Mutating a nanobody against a DjlA domain protein

The target is a co-chaperone DjlA N-terminal domain-containing protein from Bacteroidota.

Target sequence: MSQINFKQAVYAAMVAVAGEDEEVTKQEQRRVDTVFDHFMKLGDKEKKGVMDIWKAKQKDEFTKFVVSELKAYPKPDQMEAYMRIAQYINYAKNEYNQSSNVKLENGVDKARIEITKYWDRANVIKEQLDFTAIEYNAFIQKK

Starting nanobody, numbered sequentially along the chain: QVQLVESGGGLVQPGRSLRLSCAASGYSLSRFELAWYRQAPGKQRELVASITIGGKTDYADSVKGRFTISRDNGKNTVYLQMNSLKPEDTAVYYCNVQYLDYWGQGTQVTVSS

Backbone model:
Amino acid sequence: MSQINFKQAVYAAMVAVAGEDEEVTKQEQRRVDTVFDHFMKLGDKEKKGVMDIWKAKQKDEFTKFVVSELKAYPKPDQMEAYMRIAQYINYAKNEYNQSSNVKLENGVDKARIEITKYWDRANVIKEQLDFTAIEYNAFIQKK
Amino acid sequence: QVQLVESGGGLVQPGRSLRLSCAASGYSLSRFELAWYRQAPGKQRELVASITIGGKTDYADSVKGRFTISRDNGKNTVYLQMNSLKPEDTAVYYCNVQYLDYWGQGTQVTVSS
């Protein structure tokens, strides 16, 4: 039985990608809210409901919860959720690139490391959802 | 430094086969969905084939039944076997770790008499 609505599931998906080490920092939280509010609307109570679930679960458990909630919806909704994750990651990438603090260690810049981590987490979610890369690319081309 | 290097392209006659390789260095491919894209002159880059972490594959209709994507995580490499090549398959082929914005130079495939 679904514990949260679709918009909350999308919000939770962004939180699952943003959270690195058992917590979501104030900066990460602001970034999630900035990107989410651009495309969708949730009240503070609904966002708090998602964050209470995040705090109650280990990182892997929260990711599984997000996948389970999203799989209750048709493929187009699942692809919408994934597109919002992608938009979050692109926003984060742009913020890193504008910081002018890229320092290379061992041939890999810091922004590339962090963005790769976000895509790793996004891949874990996508792997378990009901759409393919071909279907997704067709979906985003209609937008 | 992370690099993706495509190889195995060339000039071939219609009906022949090629095998493309993409090796990554400085980064492990094992936790990512991998894909091959192609771009013909004057056209947008299109997704040709994808392979998930679990090995599930999917293909664009134009290549289904002729192309096979595979991965070898031990060699940090993704492959594209291209059989029954047609002039329409002429393009630069790129591998990509989905959806990272890192692209190599690609490898040219030309199918012509």

All structures and effects described here are computed predictions, and no binding has been measured.

The first mutant changes glycine 26 to arginine and arginine 31 to lysine, both in the binder's CDR1 loop. The pair is predicted to hurt binding. Neither the mutant nor the starting nanobody can be placed reliably on the target, so no contact explains this. The starting sequence remains the template, the best design so far, on which each mutant is built.

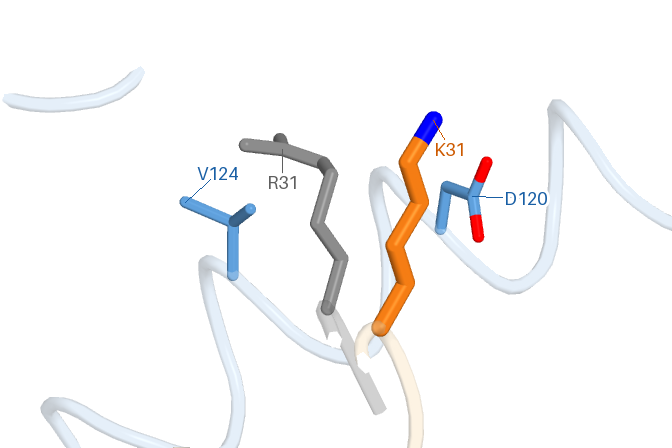
Arginine 31 to lysine, with the old side chain in gray, the new one in orange, and target residues Asp120 and Val124 in blue. The close-ups each come from a single predicted structure, whose polar contacts are dashed; some don't hold up in repeat predictions, and the text doesn't count them.

In CDR2, mutating aspartate 58 to glutamate appears to impair predicted binding. The side chain keeps its negative charge and gains one carbon of reach, but the binder's position stays uncertain and the mutation is dropped.

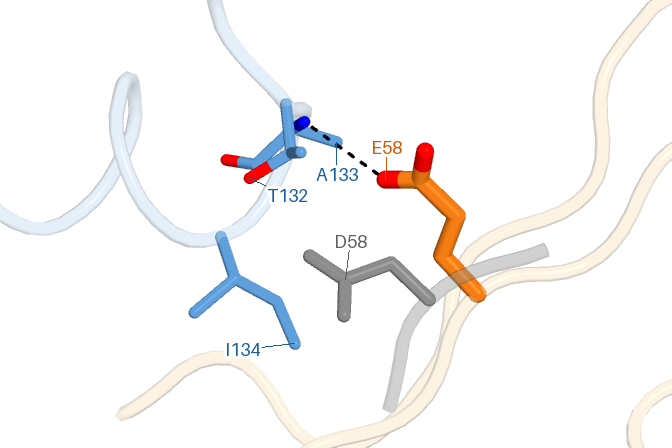
Aspartate 58 to glutamate, with target Thr132, Ala133 and Ile134.

Carrying glutamate 33 to asparagine in CDR1, the binder is expected to attach less firmly. An acid becomes a shorter, neutral amide, with no dependable model of the complex to show why that matters.

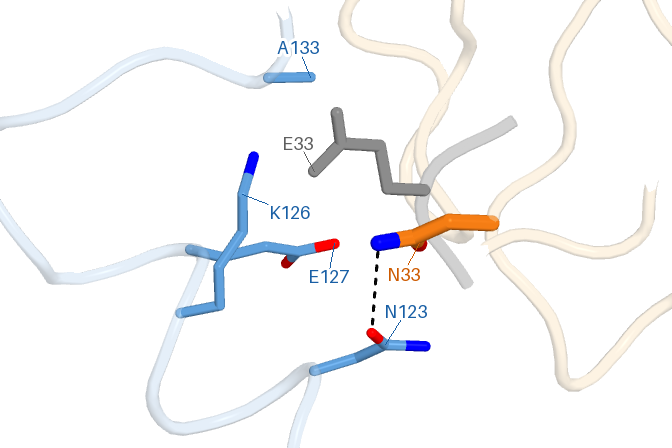
Glutamate 33 to asparagine, with target Asn123, Lys126, Glu127 and Ala133.

The next mutant changes threonine 52 to serine and aspartate 58 to tyrosine, and its computed affinity trails the template's. CDR2 loses a methyl group and trades a charge for an aromatic ring. The docking is still unresolved, and neither mutation can be singled out.

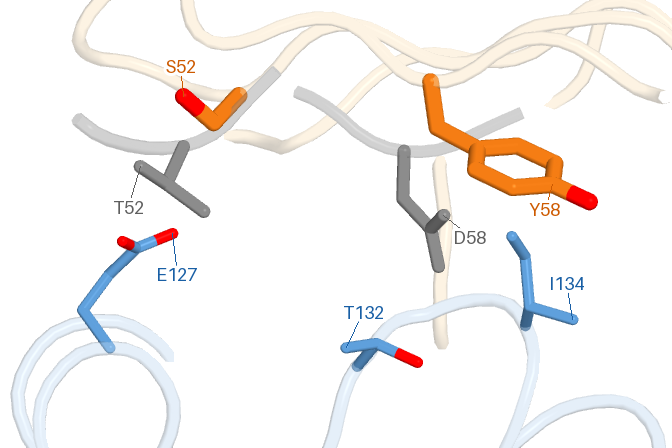
Aspartate 58 to tyrosine and threonine 52 to serine, with target Glu127, Thr132 and Ile134.

Changing tyrosine 99 to leucine in CDR3 is predicted to leave a weaker binder. Leucine is hydrophobic but lacks tyrosine's ring and hydroxyl. Again there are no trustworthy contacts to compare, and the starting sequence stays the template.

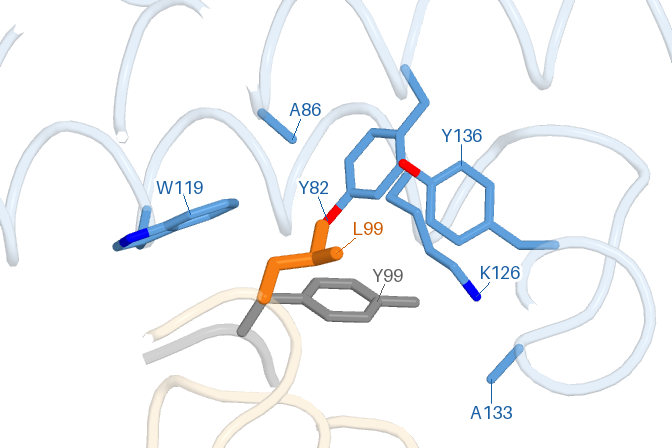
Tyrosine 99 to leucine, with target Tyr82, Ala86, Trp119 and Tyr136.

Combining aspartate 58 to glutamate with tyrosine 102 to glutamate, in CDR3, greatly helps predicted binding. The nanobody now takes up a defined position. Its Glu58 rests against target Thr132 and Ala133 and hydrogen bonds to the backbone of Ala133 and Ile134. These residues begin a helix, where exposed backbone NH groups generally suit a carboxylate.

Glu58 alone did not help, so the gain depends on the mutation at 102. Yet Glu102 only grazes target Lys93, too little to explain its role. Both mutations enter the template.

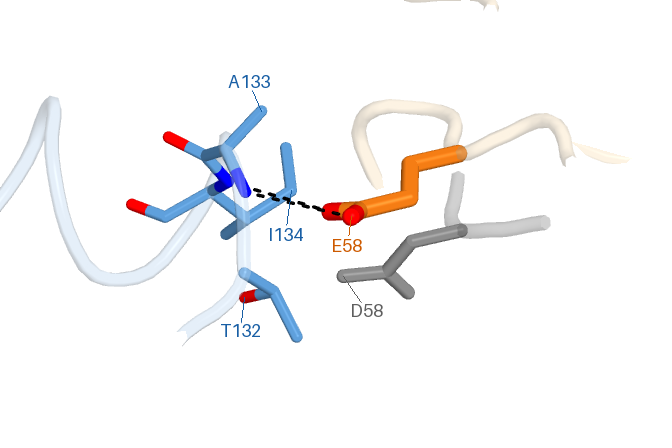
Aspartate 58 to glutamate in the double mutant, with target Thr132, Ala133 and Ile134.

Mutating glutamate 33 to glutamine appears, in the model, to impair binding severely. Glu33 forms a salt bridge with target Lys126, whereas the neutral Gln33 merely brushes target Ala133. Elsewhere, binder Glu58 loses its hydrogen bond to Ile134, and binder Tyr99 loses its backbone hydrogen bond to Asn90 and its packing against Lys126. In this template, the salt bridge may steady the surrounding interface.

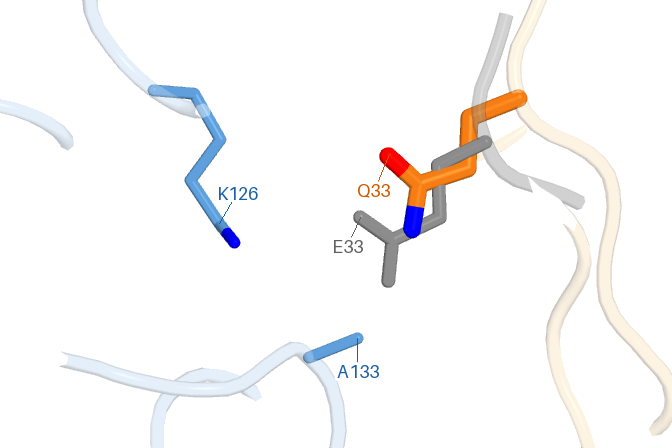
Glutamate 33 to glutamine, with target Lys126 and Ala133.

Carrying glutamate 58 to glutamine, the binder is predicted to attach much less firmly. Glu58 holds the target backbone at Ala133 and Ile134, while the mutant has no reliable placement. Because glutamine is nearly the same size, the negative charge probably matters at this helix end.

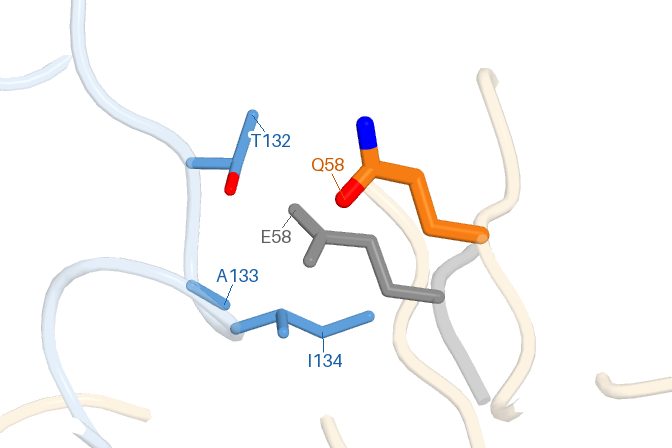
Glutamate 58 to glutamine, with target Thr132, Ala133 and Ile134.

With leucine 100 to proline and glutamate 102 to tyrosine, both in CDR3, the modelled affinity falls far below the template's. Leu100 had packed against target Trp119 and Glu102 had lightly touched target Lys93, but the docking now becomes uncertain. Proline may distort the loop, and restoring tyrosine undoes part of the earlier gain, so either could be responsible.

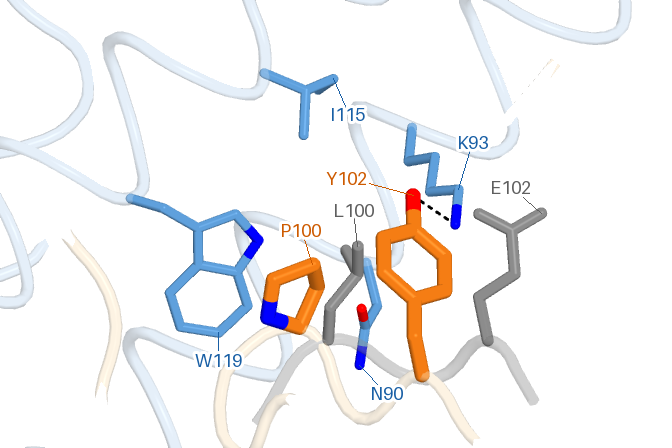
Leucine 100 to proline and glutamate 102 to tyrosine, with target Asn90, Lys93, Ile115 and Trp119.

Changing arginine 31 to histidine in CDR1 is expected to make a stronger binder. Arg31 forms a salt bridge with target Asp120. His31 replaces it with a hydrogen bond and lies against both Asp120 and target Thr116. New hydrogen bonds also join the binder's Gly26 backbone to target Arg112, and its Glu102 to target Asn97. The compact ring may fit this helix face better than a long, flexible arginine. His31 joins the template.

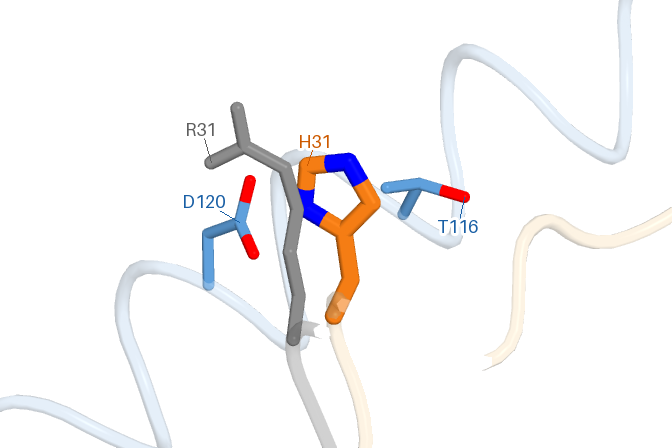
Arginine 31 to histidine, with target Thr116 and Asp120.

Together, glutamate 33 to asparagine and tyrosine 99 to leucine help predicted binding. Position 33 gives up its salt bridge with target Lys126, and Asn33 instead packs against target Trp119 and hydrogen bonds to Asn123. Leu99 keeps tyrosine's contacts with target Tyr82 and Trp119 and its backbone hydrogen bond to Asn90, while exchanging Tyr136 for Ala86 and Ile89. A branched aliphatic side chain plausibly suits that nonpolar patch.

Binder Ile53 and the backbone of Gln98 also engage Trp119, although binder His31, Leu100 and Asp101 lose their packing against Thr116, Lys93 and Asn90, respectively. Each mutation was unfavorable alone in the starting sequence, so their value seems to depend on each other or on the intervening changes. Both are carried forward.

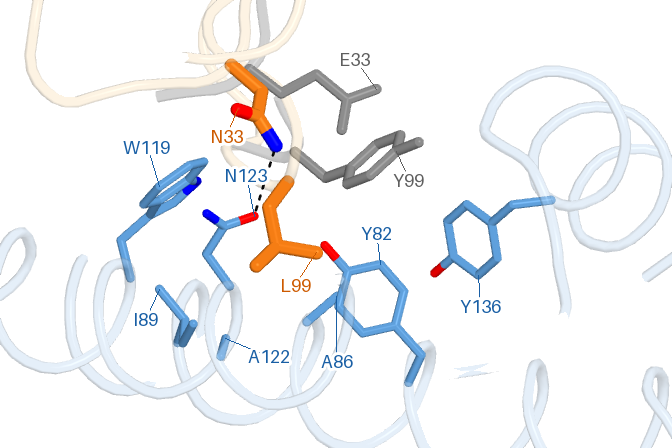
Tyrosine 99 to leucine and glutamate 33 to asparagine, with target Tyr82, Ala86, Ile89, Trp119 and Asn123.

Mutating glycine 26 to arginine appears to have essentially no effect on predicted binding. Gly26 skims the target loop from Gly107 to Asp109. Arg26 makes a hydrogen bond with Asp109, and binder Asp101 regains its packing against target Asn90. The new bond runs between backbones and does not use the arginine side chain, which may be why the mutation offers so little. The template keeps glycine.

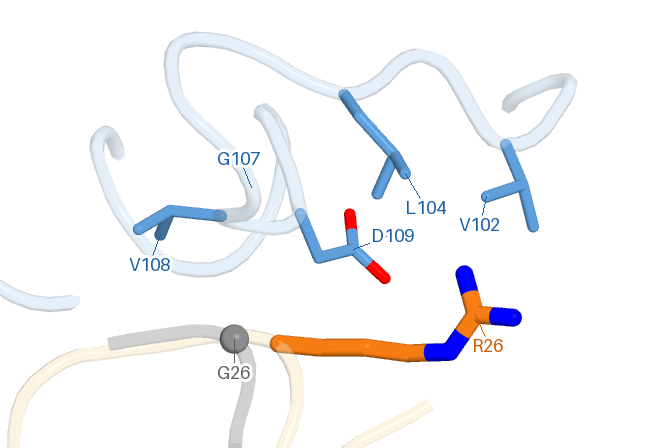
Glycine 26 to arginine, with target Val102, Leu104, Gly107, Val108 and Asp109.

Carrying asparagine 33 to serine and glutamate 102 to arginine, the binder is expected to attach far less firmly, and its position becomes uncertain. In the current template, Glu102 forms salt bridges with target Lys93 and Arg112, so an arginine would face like charges. Serine may also be too short to reproduce Asn33's contacts with target Trp119 and Asn123. The two effects cannot be separated.

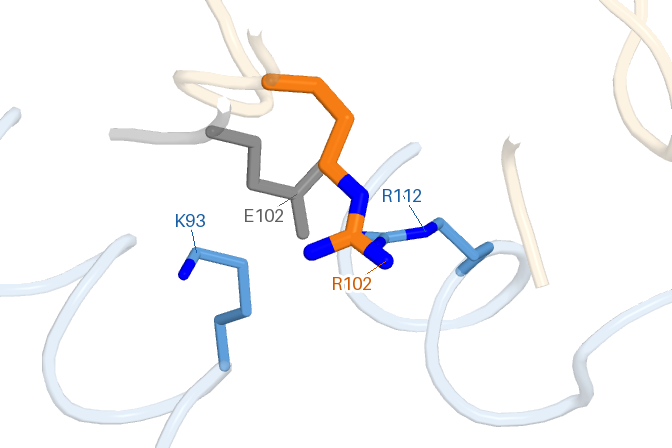
Glutamate 102 to arginine, overlaid on the template's pose, with target Lys93 and Arg112.

The computed affinity conferred by glycine 26 to arginine plus tyrosine 59 to glutamine roughly equals the template's. Arg26 again bonds backbone to backbone with target Asp109, and binder His31 regains contact with target Thr116. Position 59, in CDR2, hardly reaches target Ile134 with either side chain, suggesting a peripheral role. Neither mutation is kept.

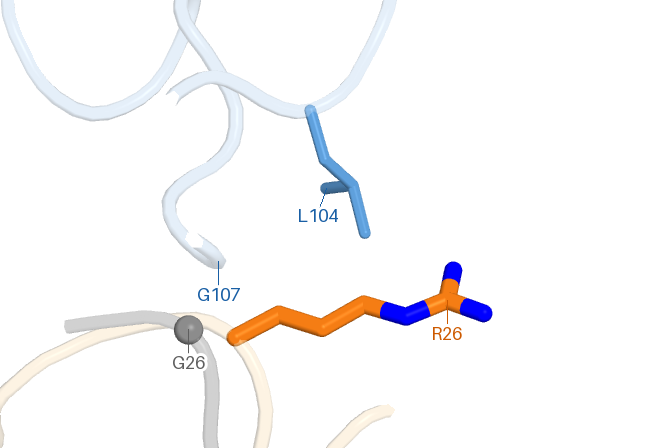
Glycine 26 to arginine, with target Leu104 and Gly107.

Reverting glutamate 58 to aspartate and leucine 99 to tyrosine badly hurts predicted binding and leaves no clear docking. The shorter aspartate may fail to reach the target backbone at Ala133 and Ile134, and tyrosine may fit less well beside target Ala86 and Ile89. An earlier template docked with Tyr99, which casts suspicion on Asp58, but this mutant does not isolate it.

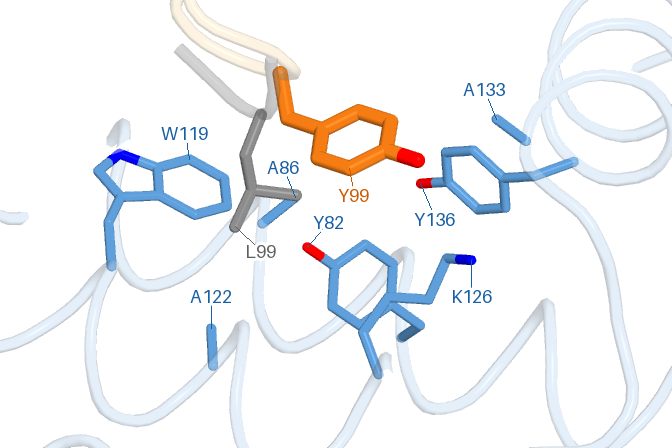
Leucine 99 to tyrosine, with target Tyr82, Ala86, Trp119 and Tyr136.

Pairing glycine 26 to asparagine with asparagine 33 to phenylalanine appears to impair modelled binding greatly. The mutant cannot be placed with confidence. Phenylalanine cannot make Asn33's side-chain hydrogen bonds and may crowd target Trp119 and Asn123. Position 26, at the edge of the target loop, has tolerated arginine, though asparagine there could still contribute.

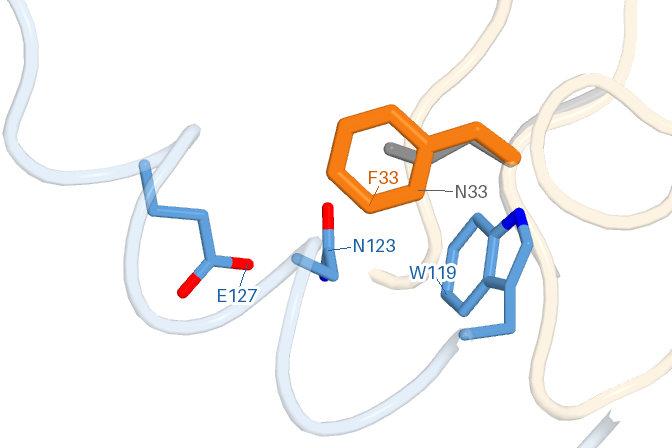
Asparagine 33 to phenylalanine, overlaid on the template's pose, with target Trp119, Asn123 and Glu127.

Carrying asparagine 33 to glutamate and leucine 100 to proline, the binder is predicted to hold on much less firmly. Both replaced residues lie against target Trp119, and without them no settled arrangement emerges. Glu33 was compatible with earlier templates, whereas both mutants containing Pro100 fare poorly. Proline is thus a plausible cause, although it is never tested alone.

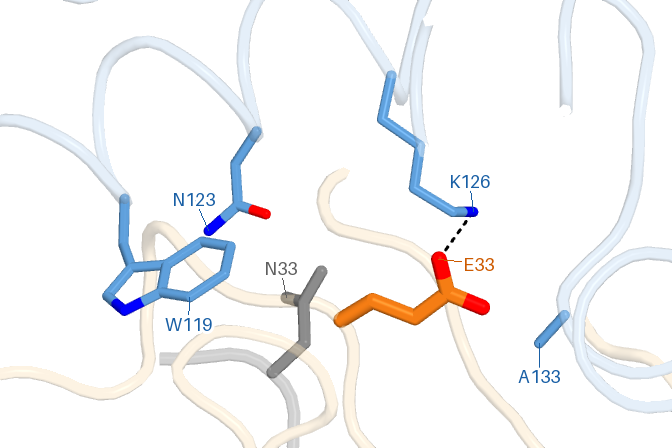
Asparagine 33 to glutamate, with target Trp119, Asn123, Lys126 and Ala133.

Changing phenylalanine 32 to leucine in CDR1 is expected to leave a far weaker binder. Phe32 spans target Thr116 and Trp119, one helical turn apart, while Leu32 reaches only Trp119. Hydrophobicity alone seems insufficient here, and the broad aromatic ring probably covers the surface better.

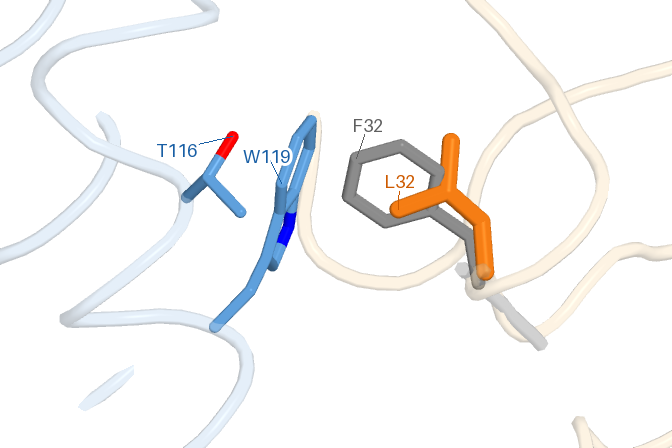
Phenylalanine 32 to leucine, with target Thr116 and Trp119.

The best design overall is the template carrying arginine 31 to histidine, glutamate 33 to asparagine, aspartate 58 to glutamate, tyrosine 99 to leucine and tyrosine 102 to glutamate. It is predicted to bind far better than the starting nanobody, through a confidently modelled interface.

Final sequence: QVQLVESGGGLVQPGRSLRLSCAASGYSLSHFNLAWYRQAPGKQRELVASITIGGKTEYADSVKGRFTISRDNGKNTVYLQMNSLKPEDTAVYYCNVQLLDEWGQGTQVTVSS

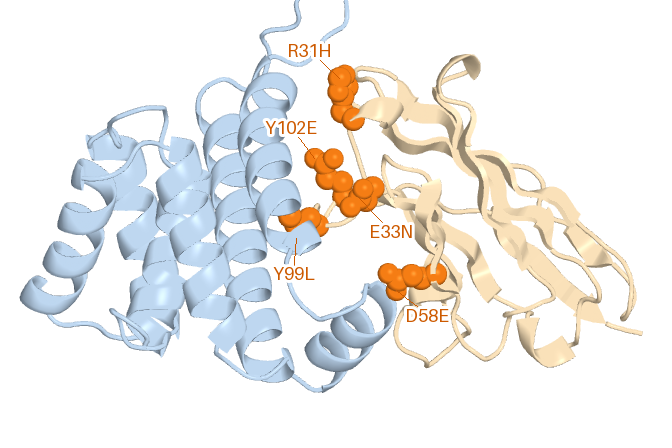
The whole final complex, with the target in pale blue, the binder in pale orange, and side chains that differ from the start as orange spheres.

The predictions favor a binder that surrounds target Trp119, here with Phe32, Asn33, Ile53, Leu99, Leu100 and the backbone of Gln98. They prefer an aromatic ring at 32 and histidine over arginine at 31. They also favor a small amide at 33, bonding to target Asn123, in combination with a leucine at 99 that reaches target Tyr82, Ala86 and Ile89.

Around this core, they favor glutamate at 58, for the target helix beginning at Ala133, and at 102, for target Lys93 and Arg112. Binder Val2 and Tyr27 also lie against Arg112, binder Leu47 covers target Ala133, Ile134 and Asn137, and the CDR3 backbone bonds to target Asn90. Positions 26 and 59 offer no predicted gain with the residues tried. The models argue against neutralizing 58 or shrinking 32, and against glutamine at 33. Less certainly, because the evidence comes from paired mutations, they also disfavor serine or a bulky ring at 33, a shorter acid at 58, proline at 100 and a positive charge at 102.